Scientist: The target is an HNH endonuclease from Aeromonas, possibly a single domain of it: MGKIAKQRHQAAVRQSFHCFYCGLPMWEASPAALMHQYRLTPAEARMLQCTGEHLQPRSNGGSNQPANIVAACRHCNDTRHKTPKVLSPEQYQKKVRARVGKV

The starting binder is a nanobody, numbered sequentially rather than by an antibody scheme: QVQLQESGGGLVQTGGSLRLSCKASGRTSGIKDVAWSRQAPGKQREFVASIIIAFDYTYYSGSVKGRFTVSRDNAKETVYLQMNDLKPEDSAVYYCAAARRMEPRGSLGNVDYWGRGTQVTVSS

The two are predicted to dock like this:
Amino acid sequence: MGKIAKQRHQAAVRQSFHCFYCGLPMWEASPAALMHQYRLTPAEARMLQCTGEHLQPRSNGGSNQPANIVAACRHCNDTRHKTPKVLSPEQYQKKVRARVGKV
Amino acid sequence: QVQLQESGGGLVQTGGSLRLSCKASGRTSGIKDVAWSRQAPGKQREFVASIIIAFDYTYYSGSVKGRFTVSRDNAKETVYLQMNDLKPEDSAVYYCAAARRMEPRGSLGNVDYWGRGTQVTVSS
């Protein structure tokens, strides 16, 4: 396991394998158990794949130290980076969790 | 402390349509799954449909799939159930349900909040 994958895994463990942003469960190696437990399609399960996310981006001085790495699902990671104005991780977490019916 | 308010129920003829609304208020942060259930007199509550809020992924019971659609309105903090091609066996009190955890699809086992229900009556 590479150093970045190890830090992502450690973050996921600290988060009980729930996404930093949306709080949904995630998988790392295989989606099979999650798909069975939640009756997900392969496409839905792919969006719950665990990814690593920097709290402070490397382009802005952030590091790979454990305190700067969180685990986020593929959907939230992808969605946060798609807008013209990319919200900070904290801002995006608040937005995702604040409203039924808004993203 | 979340309040769910259903609306849109009523009397409709077989083949007709209704749209139910579930307005969420209070501490709605962190709701992850919203479901519709229904209960007819003398029968057990049954799962109807659900939506995972973060992803807009929907799931339907076999009895309603193809006829009912769950959606949500980003601005109104509201989840909808569009019911088309209604049948007498769809008559029930419909309840909105919300959970702070993702539910297994088709499950109501970890519901944290229930609405008061809205009556749907489909006449022959």
């Amino acid at each position: 396991m590479g150093k970045i994958a190890k830090q992502r895994h450690q973050a996921a463990v600290r988060q009980s394998f729930h996404c930093f942003y949306c709080g949904l469960p995630m998988w790392e190696a295989s989606p099979a158990a999650l798909m069975h437990q939640y009756r997900l399609t392969p496409a839905e399960a792919r969006m719950l794949q665990c990814t690593g996310e920097h709290l402070q981006p490397r382009s802005n001085g952030g590091s790979n130290q454990p305190a700067n790495i969180v685990a986020a699902c593929r959907h939230c990671n992808d969605t946060r980076h798609k807008t013209p104005k990319v919200l900070s991780p904290e801002q995006y977490q608040k937005k995702v969790r604040a409203r039924v019916g808004k993203v | 402390q979340v309040q769910l308010q259903e609306s849109g129920g009523g009397l409709v003829q077989t083949g007709g349509s209704l749209r139910l609304s579930c307005k969420a208020s209070g501490r709605t942060s962190g709701i992850k799954d919203v479901a519709w259930s229904r209960q007819a007199p003398g029968k057990q509550r049954e799962f109807v449909a659900s939506i995972i809020i973060a992803f807009d992924y929907t799931y339907y019971s076999g009895s309603v799939k193809g006829r009912f659609t769950v959606s949500r309105d980003n601005a109104k903090e509201t989840v909808y159930l569009q019911m088309n091609d209604l049948k007498p066996e769809d008559s029930a009190v419909y309840y909105c349900a919300a959970a702070r955890r993702m539910e297994p699809r088709g499950s109501l086992g970890n519901v944290d909040y229930w609405g008061r229900g809205t009556q749907v009556t489909v006449s022959s």

How does it sit?

Colleague: Every structure and binding outcome here is a prediction, with no measured affinity behind it. CDR1 lies against the target's G23, L24, R97 and V100. In CDR2, F55 rests among target C22, L24, L48, C73 and H75, with Y57 against target E44. In CDR3, M102 covers target L24, P25, Y38 and L40, while R105 hydrogen-bonds through its backbone to target Y38 and R39 and forms a salt bridge with E44.

Scientist: What does S29T in CDR1 do?

Colleague: Predicted binding stays about the same. Serine hydrogen-bonds to the backbone of target R97, whereas threonine, with its extra methyl, simply leans on that residue. Binder T28 also meets target V100. The exchange seems even, and the parent stays.

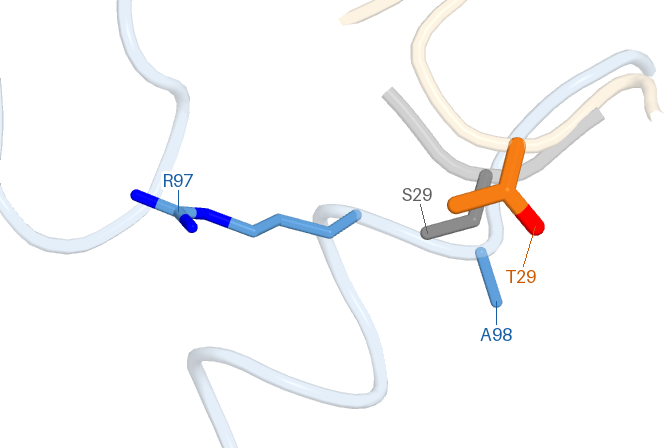
S29T near target R97 and A98, with the old side chain gray, the new one orange and target residues blue. Only one of the repeated predictions is pictured each time, with dashes for its possible hydrogen bonds; only those that persist from model to model count as bonds in the text.

Scientist: And I31R in CDR1 together with Y57F in CDR2?

Colleague: The pair is predicted to weaken binding greatly. The parent has I31 against target V100 and Y57 against target E44, but the candidate cannot be placed reliably. Arginine brings charge to a hydrophobic contact and phenylalanine removes a hydroxyl; either could be responsible.

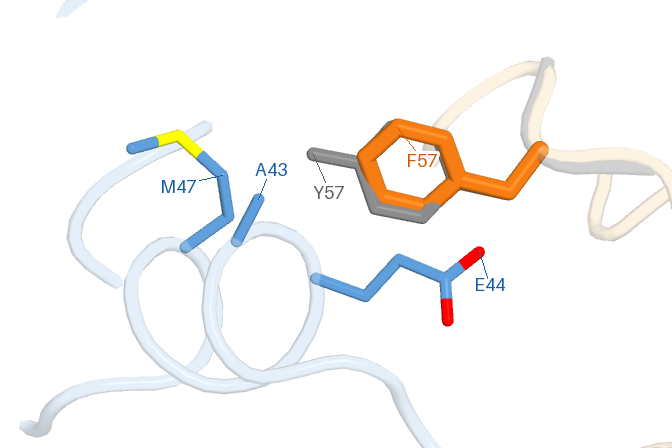
Y57F, overlaid on the parent's pose, near target A43, E44 and M47.

Scientist: How about Y57I with R105K in CDR3?

Colleague: Together they are predicted to strengthen binding, making this the new parent. Isoleucine keeps the contact with target E44 and adds M47, a suitable nonpolar partner. Lysine preserves arginine's backbone hydrogen bonds and the E44 salt bridge, although binder M102 loses target L40. Neither substitution can take the credit alone.

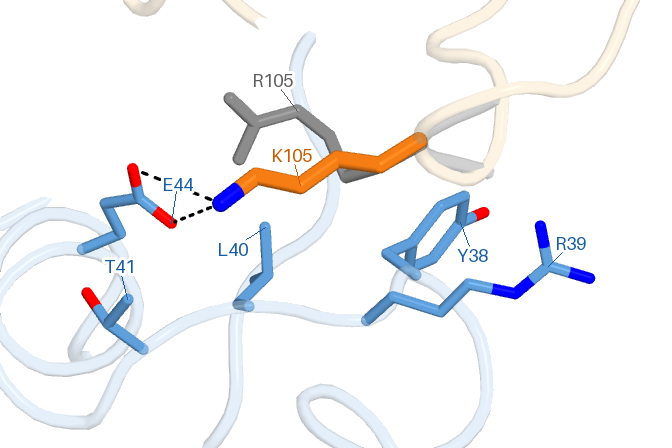
R105K among target Y38, R39, L40, T41 and E44.

Scientist: What happens with A54S and F55Y, both in CDR2?

Colleague: Binding is predicted to weaken, so both are dropped. Serine keeps alanine's contact with target C22 and adds a backbone hydrogen bond to target R99. Tyrosine keeps phenylalanine's neighbors and hydrogen-bonds to the backbone of target M47, while binder E77 bonds to that of target V103. Perhaps the added hydroxyls cost more to strip of water than the new bonds repay.

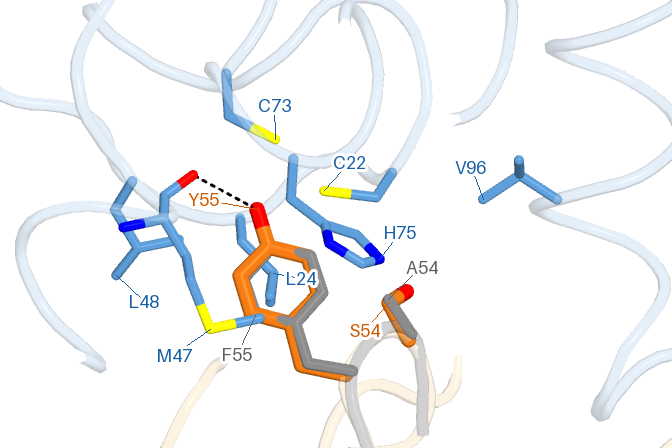
F55Y and A54S with target C22, L24, M47, L48, C73 and H75.

Scientist: What about S29T on this parent?

Colleague: It makes no real difference to predicted binding. Serine now only grazes target R97, and threonine sits more fully against it. That closer fit apparently counts for little, so serine stays.

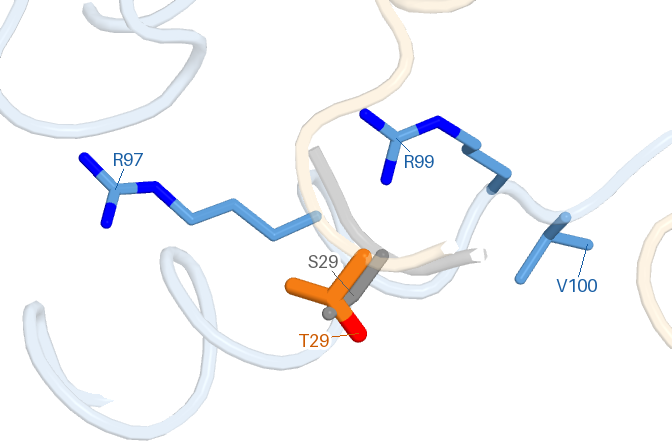
S29T beside target R97, R99 and V100.

Scientist: And T28V, next door in CDR1?

Colleague: The prediction is essentially unchanged. Threonine skims target V100, while valine, similar in shape but lacking the hydroxyl, rests against target G101. One small contact replaces another, and the parent is kept.

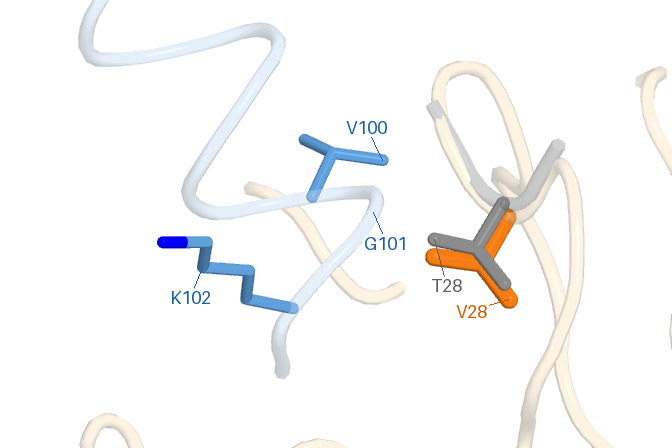
T28V near target V100, G101 and K102.

Scientist: What does K105M do in CDR3?

Colleague: It is predicted to weaken binding sharply. Lysine holds target Y38 and R39 through backbone hydrogen bonds and pairs with E44. With methionine the nanobody shifts, and residue 105 lands by target T79, Y92 and V96, its backbone bonding to R99. Methionine is similarly long but neutral, which suggests that the positive charge, shared by arginine and lysine, anchors the loop.

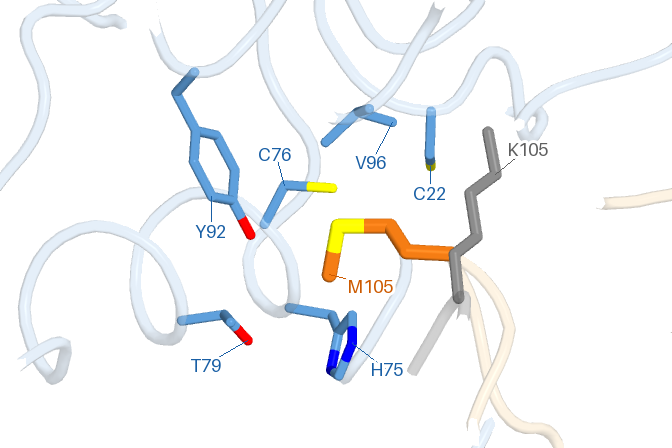
K105M, with the parent overlaid on the candidate's pose, near target T79, Y92 and V96.

Scientist: How does I53D in CDR2 fare?

Colleague: Predicted binding is far weaker. Isoleucine lies against target R99 and V100, and with aspartate no dependable placement emerges. An acid might seem a good partner for arginine, but this spot probably needs a nonpolar surface against the valine and the arginine's hydrocarbon stem.

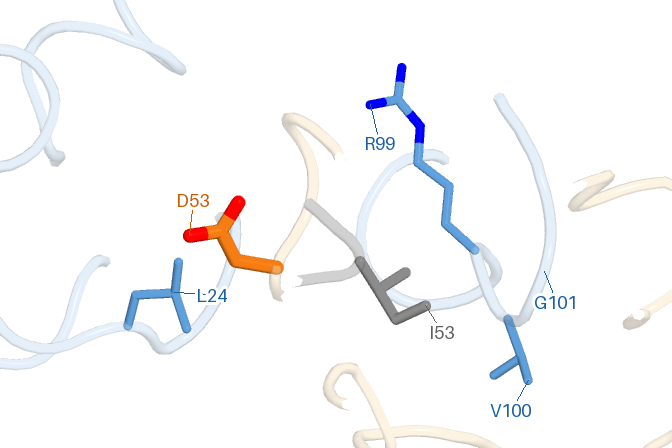
I53D, overlaid on the parent's pose, near target L24, R99, V100 and G101.

Scientist: And F55Y by itself?

Colleague: Alone, it is also predicted to weaken binding. Tyrosine keeps target L24, M47, L48 and H75 but loses phenylalanine's contacts with C22 and C73. Binder I52 leaves target L24, and binder S29 regains its hydrogen bond to target R97. This largely hydrophobic patch seems to accommodate the hydroxyl poorly, which could account for the A54S and F55Y result too.

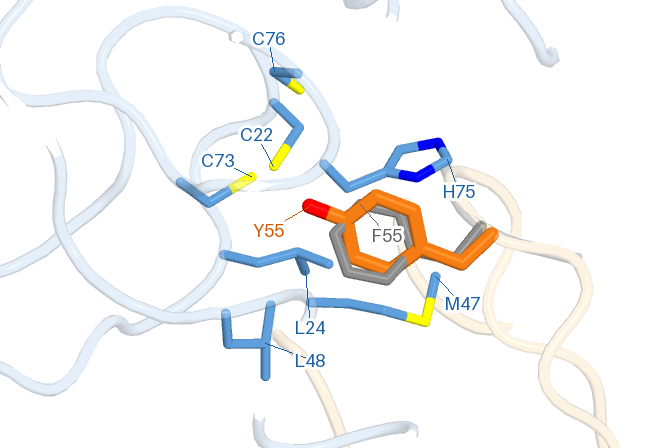
F55Y among target C22, L24, M47, L48, C73 and H75.

Scientist: What about M102F in CDR3?

Colleague: A large loss of binding is predicted. Methionine fits against target L24, P25 and Y38, whereas phenylalanine meets L24, E44 and M47 with the nanobody docked differently. Both are hydrophobic, so shape is the likely issue: a rigid ring cannot bend as methionine does.

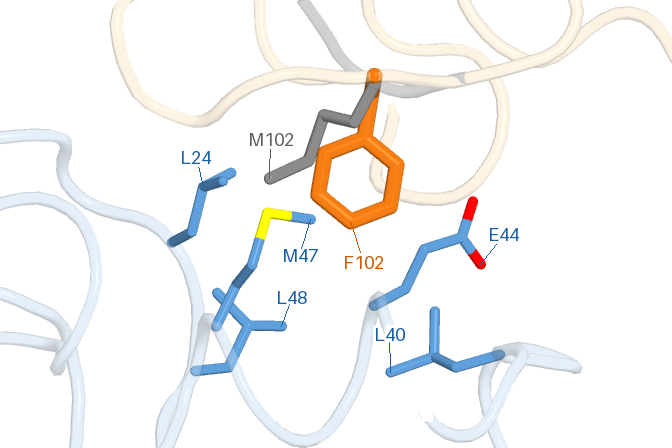
M102F, with the parent overlaid on the candidate's pose, near target L24, L40, E44, M47 and L48.

Scientist: And I57L in CDR2?

Colleague: This substitution is predicted to strengthen binding and is carried forward. Leucine keeps target E44 but gives up isoleucine's contact with M47. Elsewhere, binder M102 gains target L40 and L48, while binder F55 loses target C22. The local contacts don't explain the gain; moving the side chain's branch outward may let CDR3 settle better.

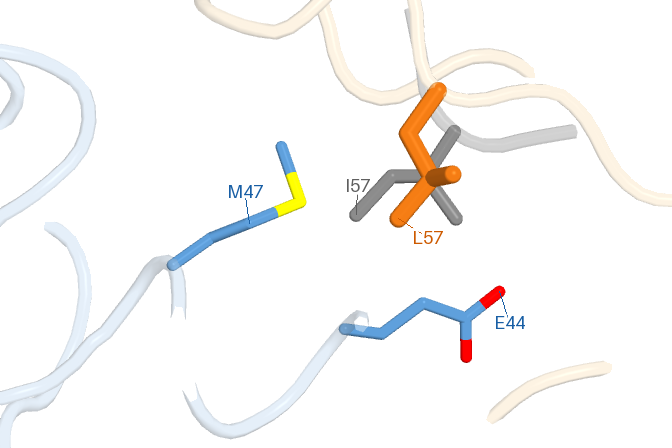
I57L beside target E44 and M47.

Scientist: Does T28V matter in that setting?

Colleague: Predicted binding hardly moves. Valine makes a fuller nonpolar contact with target V100, which threonine only brushes, but with no evident benefit. The parent keeps threonine.

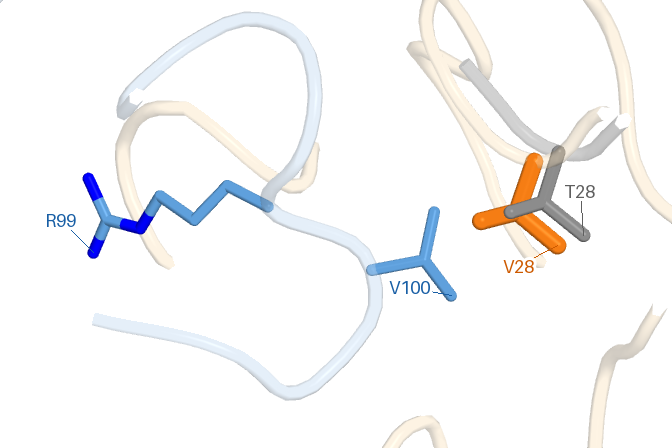
T28V near target R99 and V100.

Scientist: What comes of G106D in CDR3?

Colleague: It is predicted to weaken binding. Like glycine, aspartate only skims target R39, and no salt bridge forms. Binder P104 loses R39, although binder I53, R72 and N74 gain contacts around target A98 and R99. The loop may depend on glycine's backbone freedom.

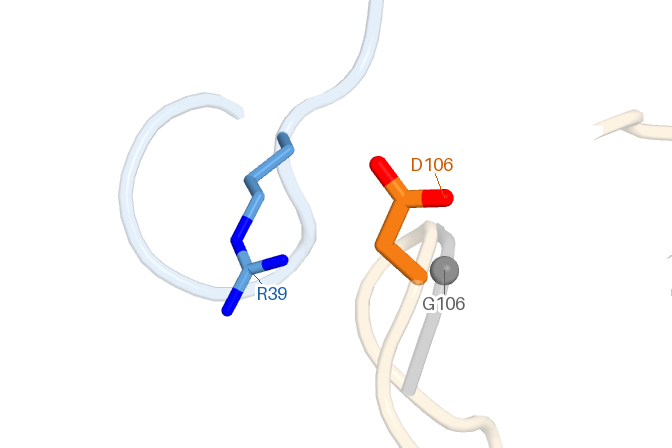
G106D next to target R39.

Scientist: And L57K in CDR2?

Colleague: Binding is predicted to weaken a great deal. Leucine lies against target E44, but lysine scarcely reaches it despite the opposite charge. Binder I31 also loses target V100, while binder T28 gains a hydrogen bond to target G101. Position 57 seems to serve as a nonpolar cover, with binder K105 already supplying E44's charge partner in the parent.

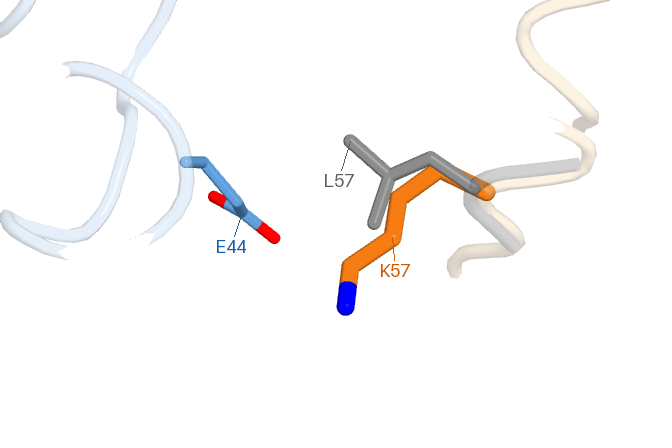
L57K beside target E44.

Scientist: How about P104I in CDR3?

Colleague: The candidate is predicted to bind much more weakly. Proline sits against target Y38 and R39, while isoleucine ends up by C22, L24, M47 and H75 in another binding arrangement. Proline's ring restrains the backbone, so it plausibly shapes the loop for the hydrogen bonds of neighboring K105.

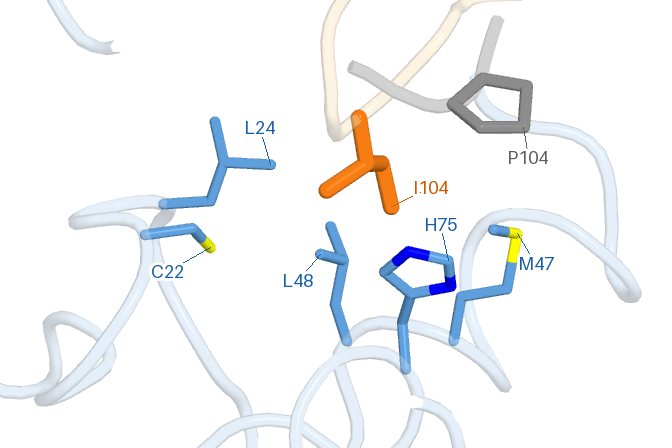
P104I, with the parent overlaid on the candidate's pose, near target C22, L24, M47, L48 and H75.

Scientist: What about I52F in CDR2 combined with M102L in CDR3?

Colleague: They are predicted to weaken binding severely. The nanobody shifts, and residue 52 trades a faint contact with target L24 for an equally faint one with L40. Leucine at 102 keeps target L24 and Y38 but loses methionine's P25, L40 and L48. Binder I31 moves from target V100 to V103, and binder F55 loses target C73. Added bulk at 52 or shorter reach at 102 could each be the cause.

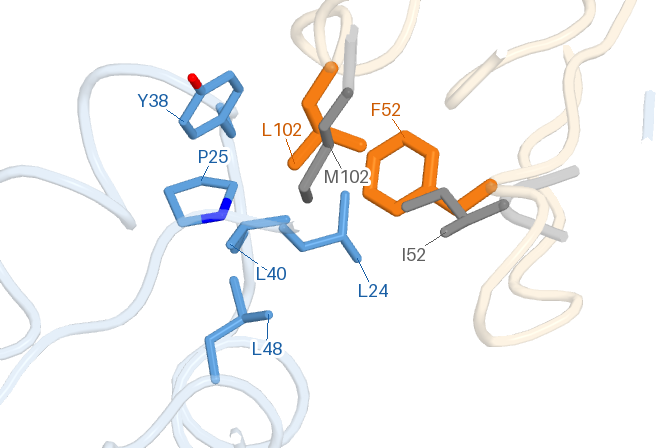
M102L and I52F with target L24, P25, Y38, L40 and L48.

Scientist: And F55L in CDR2?

Colleague: Leucine is predicted to strengthen binding, and the candidate becomes the parent. It keeps phenylalanine's contacts with target L24, M47, L48 and H75, losing only C73, while framework E77 of the binder reaches target V100. The patch apparently needs no aromatic ring, and a smaller nonpolar side chain may let the nanobody seat more comfortably.

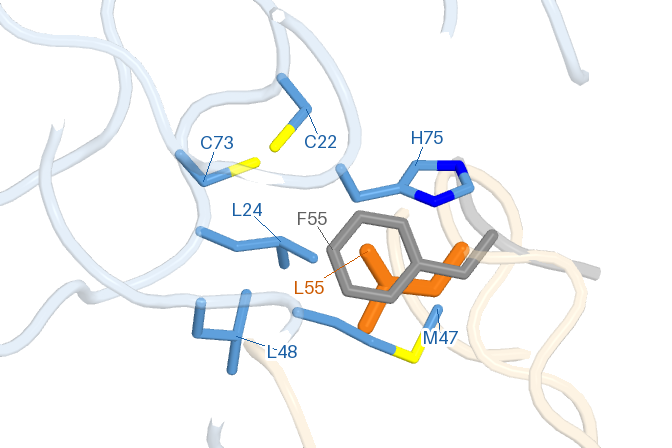
F55L among target C22, L24, M47, L48, C73 and H75.

Scientist: What does T28V do with L55 in place?

Colleague: It leaves predicted binding about level, and is not adopted. Threonine here hydrogen-bonds to the backbone of target G101; valine touches that residue but cannot form the bond. Binder P104 also loses target Q37. That hydrogen bond therefore looks dispensable.

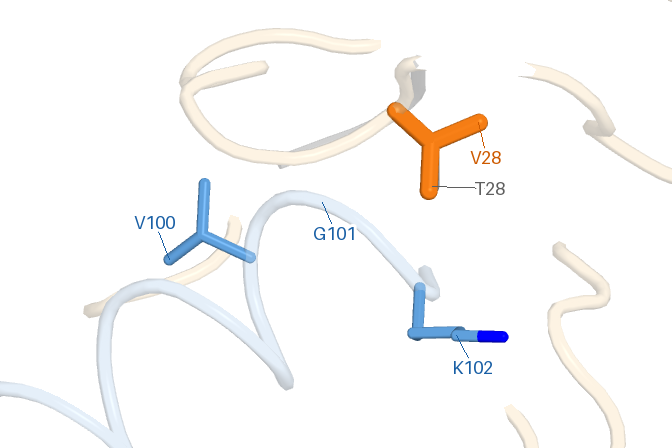
T28V near target V100, G101 and K102.

Scientist: Which design comes out best overall?

Colleague: The one carrying F55L, Y57L and R105K, predicted to bind far more strongly than the start, with a confidently modelled interface: QVQLQESGGGLVQTGGSLRLSCKASGRTSGIKDVAWSRQAPGKQREFVASIIIALDLTYYSGSVKGRFTVSRDNAKETVYLQMNDLKPEDSAVYYCAAARRMEPKGSLGNVDYWGRGTQVTVSS

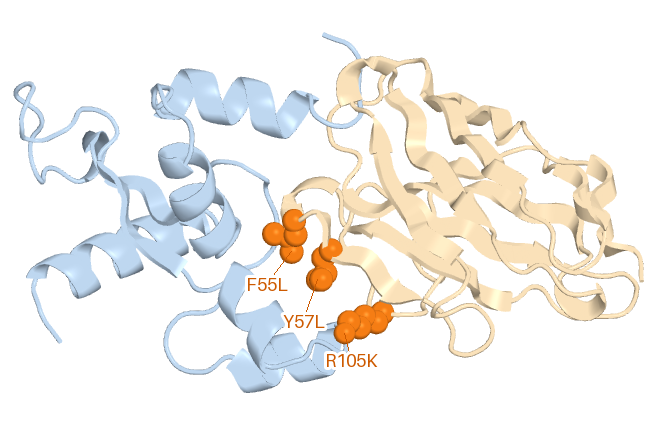
The final complex, with the target pale blue, the binder pale orange and side chains that differ from the start as orange spheres.

Scientist: So what does this target want from a binder?

Colleague: The predictions favor nonpolar side chains of the right shape around target L24. On the binder, that means leucine at 55 against target L24, M47, L48 and H75, and flexible methionine at 102 spanning target L24, P25, Y38, L40 and L48. Leucine suits 57, beside target E44, and isoleucine suits 53, against target R99 and V100.

They also favor a positive residue at binder 105, pairing with target E44 while its backbone bonds to target Y38 and R39, flanked by proline at 104 and glycine at 106. The binder's framework N74 and E77 add contacts along target R99 to K102, and conservative substitutions at binder 28 and 29 matter little.

The things to avoid are a hydroxyl-bearing ring at 55, phenylalanine at 102, and a charge at 53, 57 or 106 added merely because the target has the opposite one nearby.